User: Here is the target, a transporter from Marinilabiliaceae: MQQRMVLLMGMFFWMVTAQAQQLDAEVMLQEVNKARGQKCKCGHERQSAAPALVWDEKLERAAQRHADDMARKNFFSHTGSDKSTVSSRVDKEKFVWMLVGENLADGYKNEADVVAGWITSPGHCKNIMNPEFTHMGVAVSKDGRYWVQVFATPME
And the starting binder, a nanobody numbered sequentially along its chain: EVQLVESGGGLVQPGGSLRLSCVGSGRIFSSLEVGWYRQAPGQEPEFLARIVGRDPTDYADSVKGRFTISRDLAKSTVYLQMDYLKPEDTAVYYCNAGTRGRFRKAWGQGTQVTVSS

Here is the predicted structure of the unmutated complex.
Amino acid sequence: MQQRMVLLMGMFFWMVTAQAQQLDAEVMLQEVNKARGQKCKCGHERQSAAPALVWDEKLERAAQRHADDMARKNFFSHTGSDKSTVSSRVDKEKFVWMLVGENLADGYKNEADVVAGWITSPGHCKNIMNPEFTHMGVAVSKDGRYWVQVFATPME
Amino acid sequence: EVQLVESGGGLVQPGGSLRLSCVGSGRIFSSLEVGWYRQAPGQEPEFLARIVGRDPTDYADSVKGRFTISRDLAKSTVYLQMDYLKPEDTAVYYCNAGTRGRFRKAWGQGTQVTVSS
Repeated sequence: MQQRMVLLMGMFFWMVTAQAQQLDAEVMLQEVNKARGQKCKCGHERQSAAPALVWDEKLERAAQRHADDMARKNFFSHTGSDKSTVSSRVDKEKFVWMLVGENLADGYKNEADVVAGWITSPGHCKNIMNPEFTHMGVAVSKDGRYWVQVFATPME
Repeated sequence: EVQLVESGGGLVQPGGSLRLSCVGSGRIFSSLEVGWYRQAPGQEPEFLARIVGRDPTDYADSVKGRFTISRDLAKSTVYLQMDYLKPEDTAVYYCNAGTRGRFRKAWGQGTQVTVSS
């Protein structure tokens, strides 16, 4: 087999794996802020519209580590396999906070679907609609299965 | 809710020492994780040290060997002993407290430390 054919097969394999594992942060932020921008009910509790969140790369990295932990160790929990919590995962990224929160999801195929799923769950909906949060980061595990949404309000 | 008050800041020469105090209110203060942070103008806040119970658990690399966190449970006070102070240590110093793994922390109002000749 010629080296040219090996290179073409290698590039094809690389492109397929890269496409399968990408979260679109702009779409995710738009879907979440669309939900926050309208009053709604979380279960039976009314929620006012809340200000838009801004994306934060430190929160995204905290989310990514937990999403990949759940995929690698095949579990679904707010508690990491190392006993970490959302607060300790955010601390590790050196985000100094006064408030944090987390939503998890399993098995959604895109950003709009996972946000819709969270809104139908009262506890997750309350996190999304909480006006005290100002920042967000979201990740999906490399296998595309586990979604982690991290919220925070900086100390400042 | 826990309320925190920092004190002990001031003006000090390079090479000098200060001891900061973080006084906490409420019965649960002795069980809370307490941390010290600082923020210089135009900078993000920086973690310095953490204590759980009487056990210091973490120090930032920037202050290891110079700063010591400790706790007096009877006085409901956490201290930050700062030795060999440098001009780059100039900042507002804050303490915080919270239950490990909880979603919200209480913060004090801060105390100014200025290291200048």
Where do they meet?

Model: The target site includes strand residues M98, L99 and V100, loop residues V96, W97, E132 and M155, and helical K58, V86, S87 and D91. The nanobody meets it with CDR3 and part of its framework. Every structure and binding outcome here is computed, not measured.

User: Binder K105, in CDR3, lies against target W97 and pairs backbones with M98. Does K105Y show enhanced predicted affinity over the starting baseline?

Model: No, greatly diminished. No reliable pose emerges; the position may need a flexible, positive side chain.

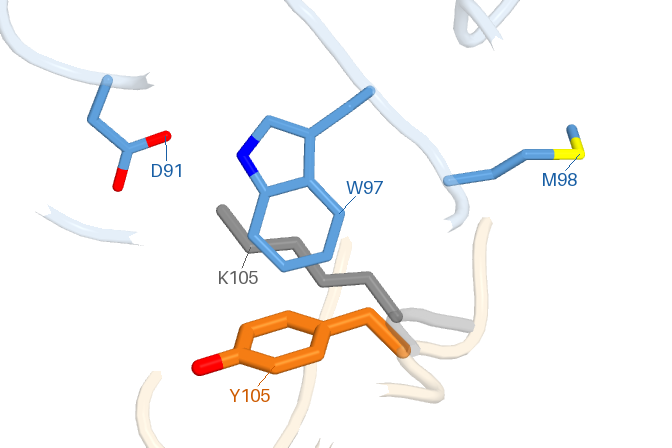
K105Y overlaid on the earlier pose near target D91, W97 and M98, with old side chains gray, new ones orange and target residues blue. Each close-up shows one of several predicted models, with close polar atoms joined by dashes; the text goes by what most predictions agree on, which may be fewer bonds.

User: Binder R104, also in CDR3, touches target L99 and forms a salt bridge with E132. Claim: R104I+K105F is a better predicted binder. Agree?

Model: Disagree; it is predicted to be far worse, with no dependable pose. Both positive charges go, so either loss could matter.

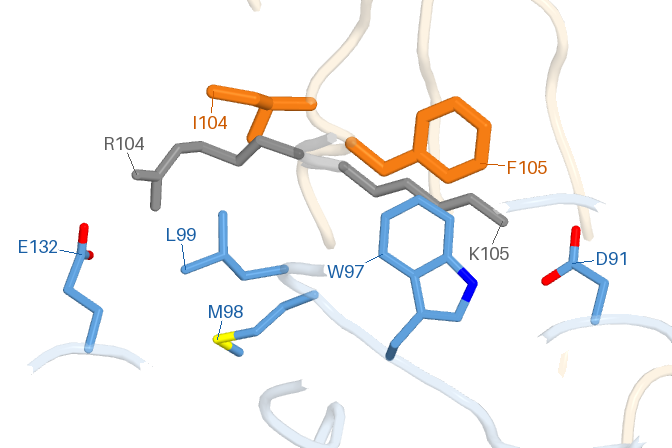
R104I+K105F overlaid on the earlier pose near target W97, L99 and E132.

User: In CDR3, G101 has no steady contact, while F103 touches target V86 and V100 and pairs backbones with V100. Is G101L+F103M predicted to bind more strongly?

Model: No, it appears much weaker. Its placement is uncertain, so contacts offer no explanation.

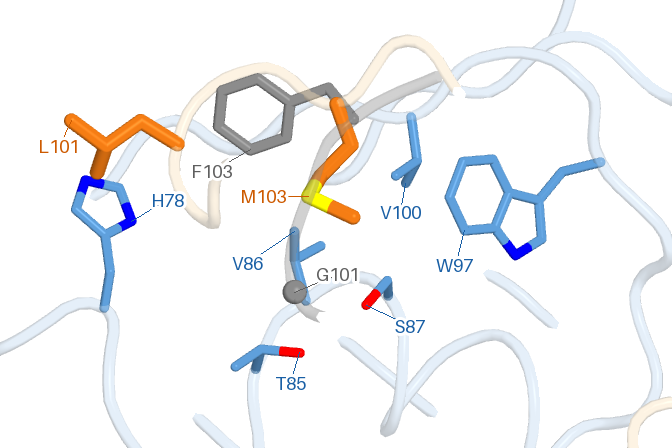
G101L+F103M near target V86 and V100.

User: CDR3's R102 grazes target S87, W97 and V100. Does R102K+R104H, which also replaces E132's partner, strengthen the modelled hold?

Model: No, predicted binding gets far weaker, without a convincing pose. Histidine, short and mostly neutral, probably cannot sustain the salt bridge.

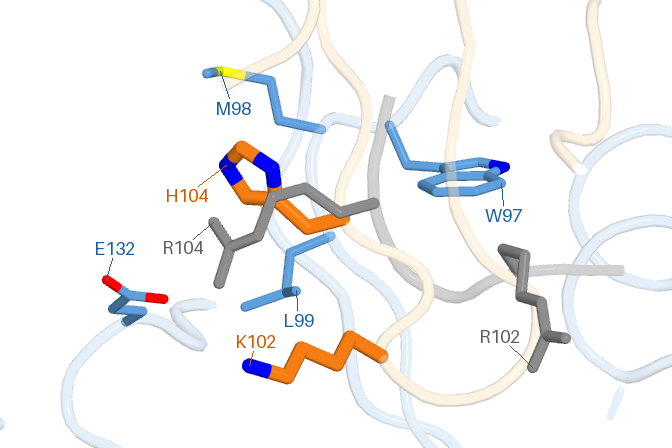
R102K+R104H near target L99 and E132.

User: Does G101L+F103V, again replacing the ring beside target V86, enhance predicted affinity?

Model: No, it is sharply diminished. Binder V103 still holds V100, and L101 reaches target H78 and N127, but the pose shifts. Framework E44 loses its salt bridge to target K58, and W107 its hydrogen bond to W97, plausibly outweighing the gains.

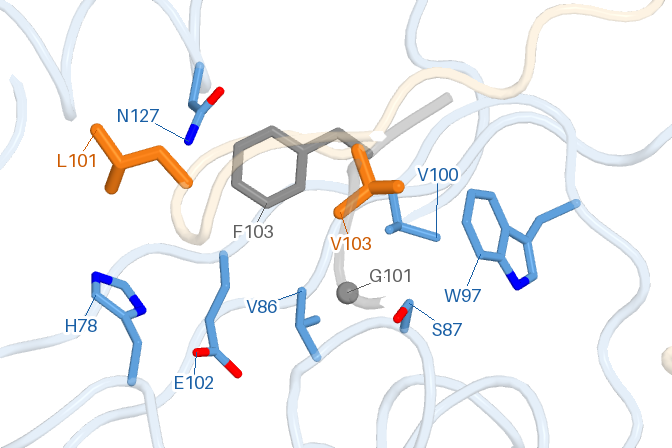
G101L+F103V near target H78, V100 and N127.

User: Claim: G101L+R102K, at two positions with little target contact, improves predicted binding. Agree?

Model: Disagree; it comes out about equal. Neither new residue steadily touches the target. Both replacements seem tolerable, which points toward positions 103 and 104 in the earlier mutants containing them.

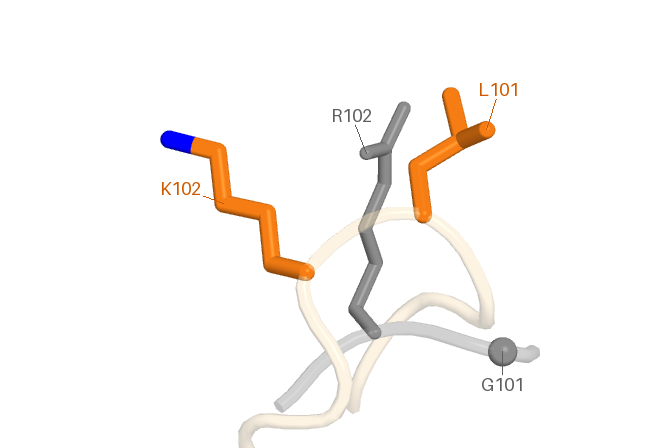
G101L+R102K, with the old binder overlaid on the new pose and no target residue close enough to draw.

User: Is G101R+R104Y, changing the contact-free glycine and E132's partner, predicted to bind more strongly?

Model: No, much more weakly, with no trustworthy pose. An arginine at 101 apparently cannot substitute for the one at 104.

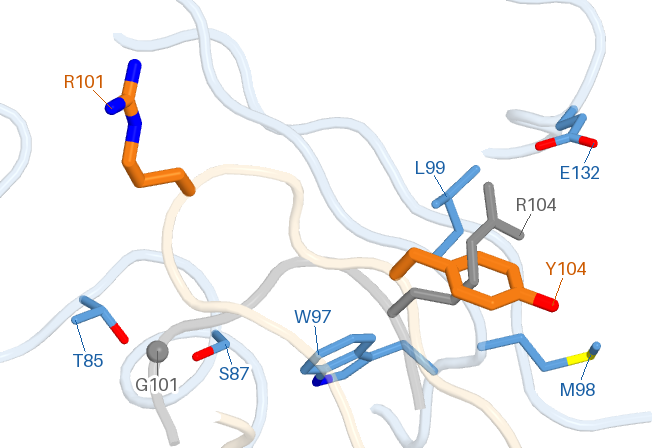
G101R+R104Y near target L99 and E132.

User: Does R102L+R104W, replacing the arginines beside target S87 and E132, strengthen the modelled hold?

Model: No, predicted binding drops steeply. The pose moves and both new residues only skim the target. Binder F103 gains target S87 and W97, but the salt bridges to E132 and K58 vanish, as does W107's contact with V96, likely costing more.

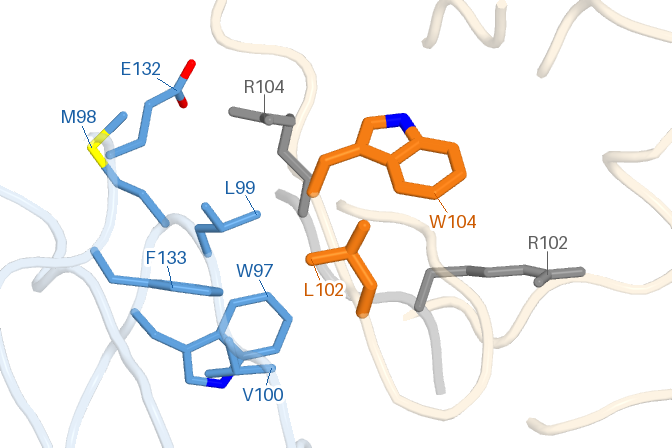
R102L+R104W near target L99, V100 and E132.

User: Does G101T+F103W, enlarging the ring against target V86 and V100, enhance predicted affinity?

Model: No, it is comparable. Binder T101 makes no steady contact. W103 trades target V86 for L99 and keeps the V100 contacts, perhaps an even exchange.

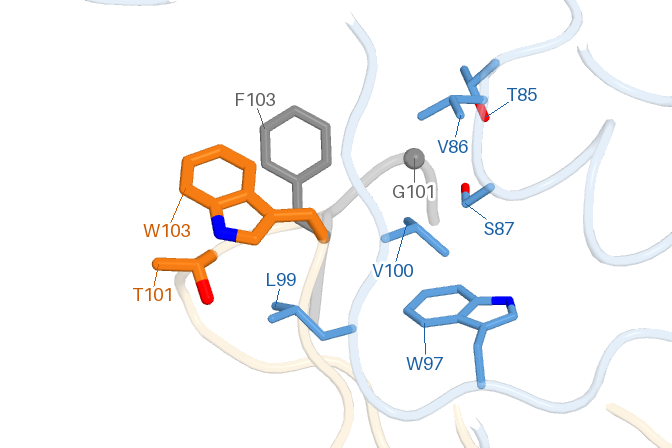
G101T+F103W near target V86, L99 and V100.

User: Claim: R102L+F103L, changing the residues that meet target V100, binds better in the model. Agree?

Model: Disagree; it is predicted to bind far worse. With no reliable pose, the cause is unclear.

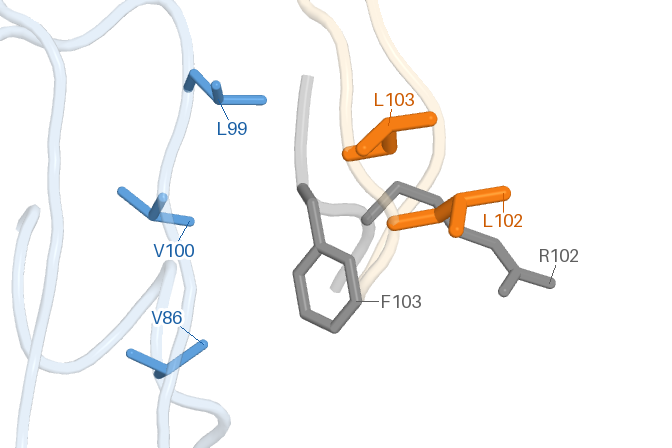
R102L+F103L overlaid on the earlier pose near target V86, L99 and V100.

User: Is F103I+K105R, at the positions paired with target V100 and M98, predicted to bind more strongly?

Model: Yes, it appears stronger and becomes the baseline. Both backbone pairings survive. Binder I103 gives up target V86, while R105 keeps W97 and adds a salt bridge to D91. Arginine's longer reach may explain the gain, though neither replacement is tested alone.

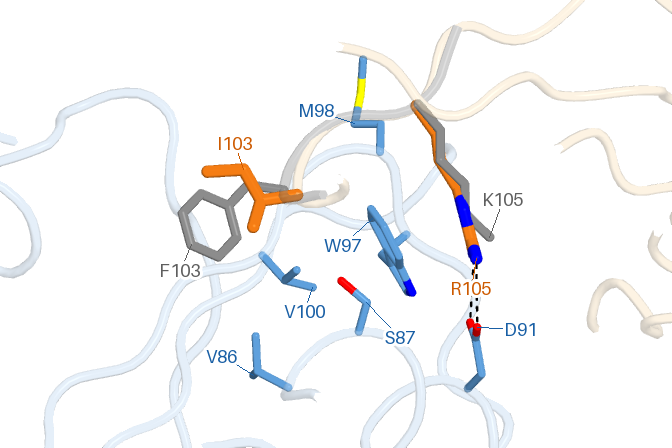
F103I+K105R near target D91, W97 and V100.

User: Binder R105 now engages target D91, W97 and M98. Does R105M strengthen the modelled hold?

Model: No, predicted binding weakens greatly, and no clear pose remains. Methionine is long and flexible but neutral, suggesting that charge matters here.

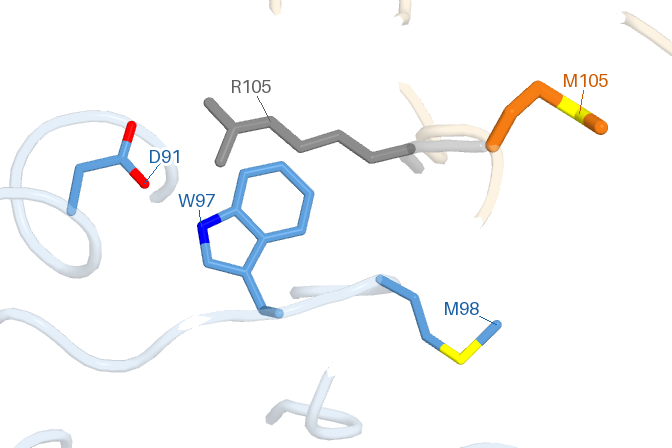
R105M overlaid on the earlier pose near target D91, W97 and M98.

User: Binder I103 holds target V100 by packing and backbone pairing. Does I103E enhance predicted affinity?

Model: Yes, it is enhanced, and this mutant is the new baseline. Glutamate makes the same contacts, so they don't explain the gain, but the position evidently need not be hydrophobic.

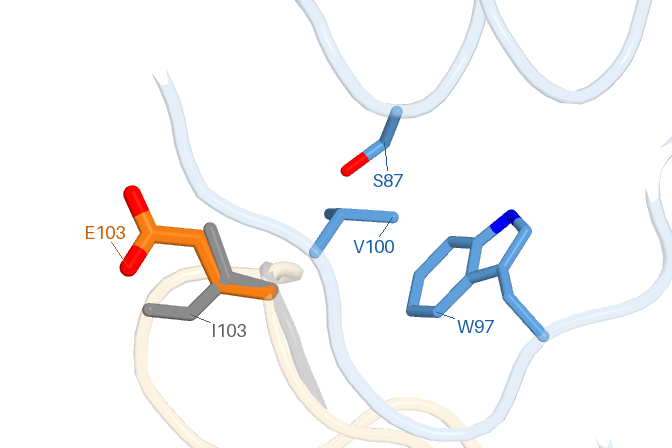
I103E near target S87, W97 and V100.

User: Claim: R104L, replacing the arginine that meets target L99 and E132, improves predicted binding. Agree?

Model: Disagree; the prediction is far worse, with no dependable pose. This replacement isolates position 104 and suggests that hydrophobic packing cannot make up for the salt bridge.

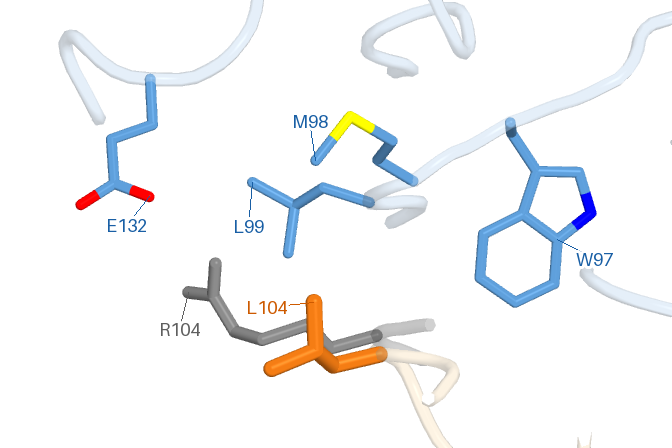
R104L near target L99 and E132.

User: Binder D58, in CDR2, has no steady contact, and E103 holds target V100. Is D58K+E103I predicted to bind more strongly?

Model: No, it appears weaker. The new lysine finds no steady partner, and I103 touches target L99 and V100. Binder R102 loses a backbone hydrogen bond to target S87, which may contribute.

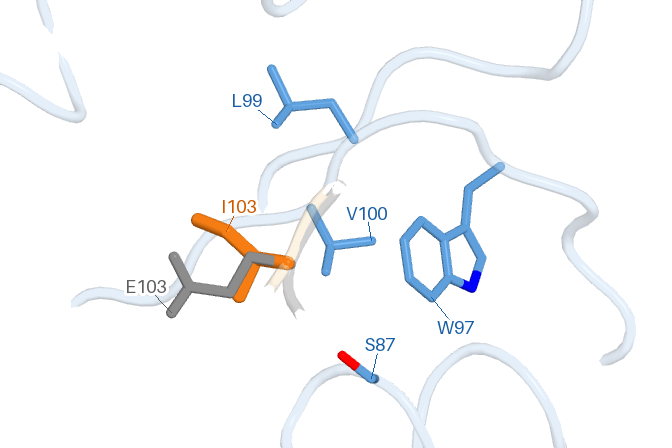
The E103I replacement near target S87, L99 and V100.

User: Does R102N+R105F, changing the partners of target S87 and D91, strengthen the modelled hold?

Model: No, predicted binding gets much weaker, with no convincing pose. That fits the other uncharged replacements at 105, though R102N may contribute.

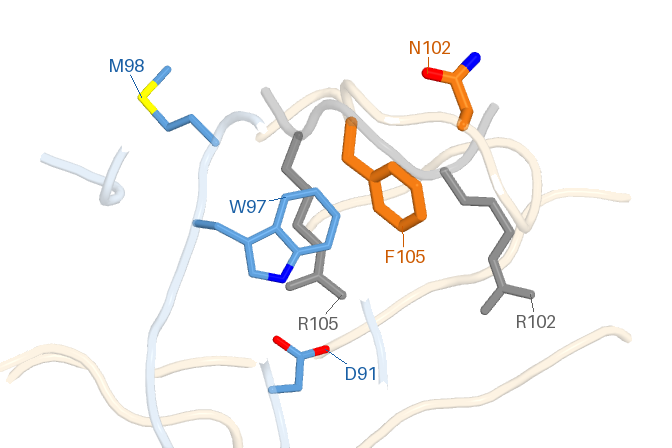
R102N+R105F near target D91, W97 and M98.

User: Does R102G+E103I, at the residues hydrogen-bonded to target S87 and V100, enhance predicted affinity?

Model: Yes, it is enhanced, and both replacements carry forward. Binder G102 keeps the S87 bond, which needs only backbone, and I103 keeps V100. Since E103I alone would undo an earlier gain, glycine probably helps, perhaps by letting the loop settle.

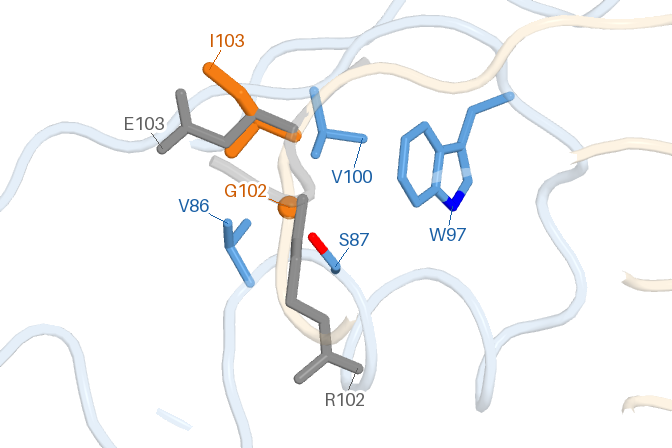
R102G+E103I near target S87 and V100.

User: Which design is best overall, and what does this target want?

Model: That last mutant, R102G+F103I+K105R relative to the start, is predicted to bind far better than the original, with a confidently modelled interface: EVQLVESGGGLVQPGGSLRLSCVGSGRIFSSLEVGWYRQAPGQEPEFLARIVGRDPTDYADSVKGRFTISRDLAKSTVYLQMDYLKPEDTAVYYCNAGTRGGIRRAWGQGTQVTVSS

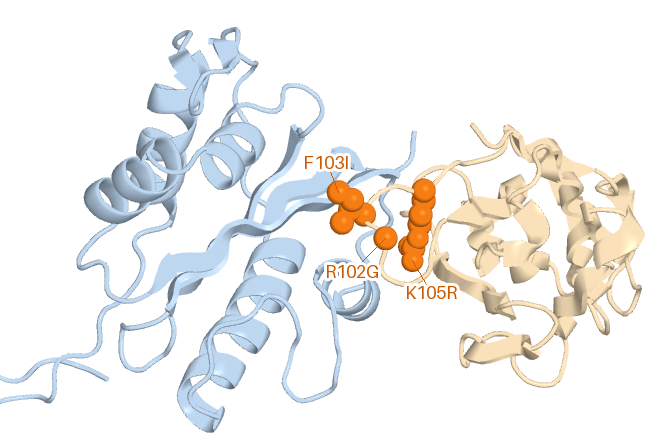
The final complex, with the target pale blue, the binder pale orange and side chains differing from the start as orange spheres.

The predictions favor a CDR3 that pairs backbones with the target strand at M98 and V100, with positive side chains reaching nearby acids. Binder R104 meets target L99 and E132, while R105 lies against W97 and bridges to D91, as does R50 from CDR2.

At binder position 103, isoleucine, glutamate, phenylalanine and tryptophan can all keep the V100 pairing, although mutants containing methionine, valine or leucine there fare poorly. Glycine suffices at 102 for the bond to target S87, and enlarging 101 shows no benefit.

The framework contacts stay unedited: binder Y37, P45, Y94 and W107 cover the hydrophobic patch around target V96 and M155, and E44 pairs with target K58. Above all, the predictions argue against removing the positive charge at binder position 104 or 105, or shifting the pose so that these framework contacts break.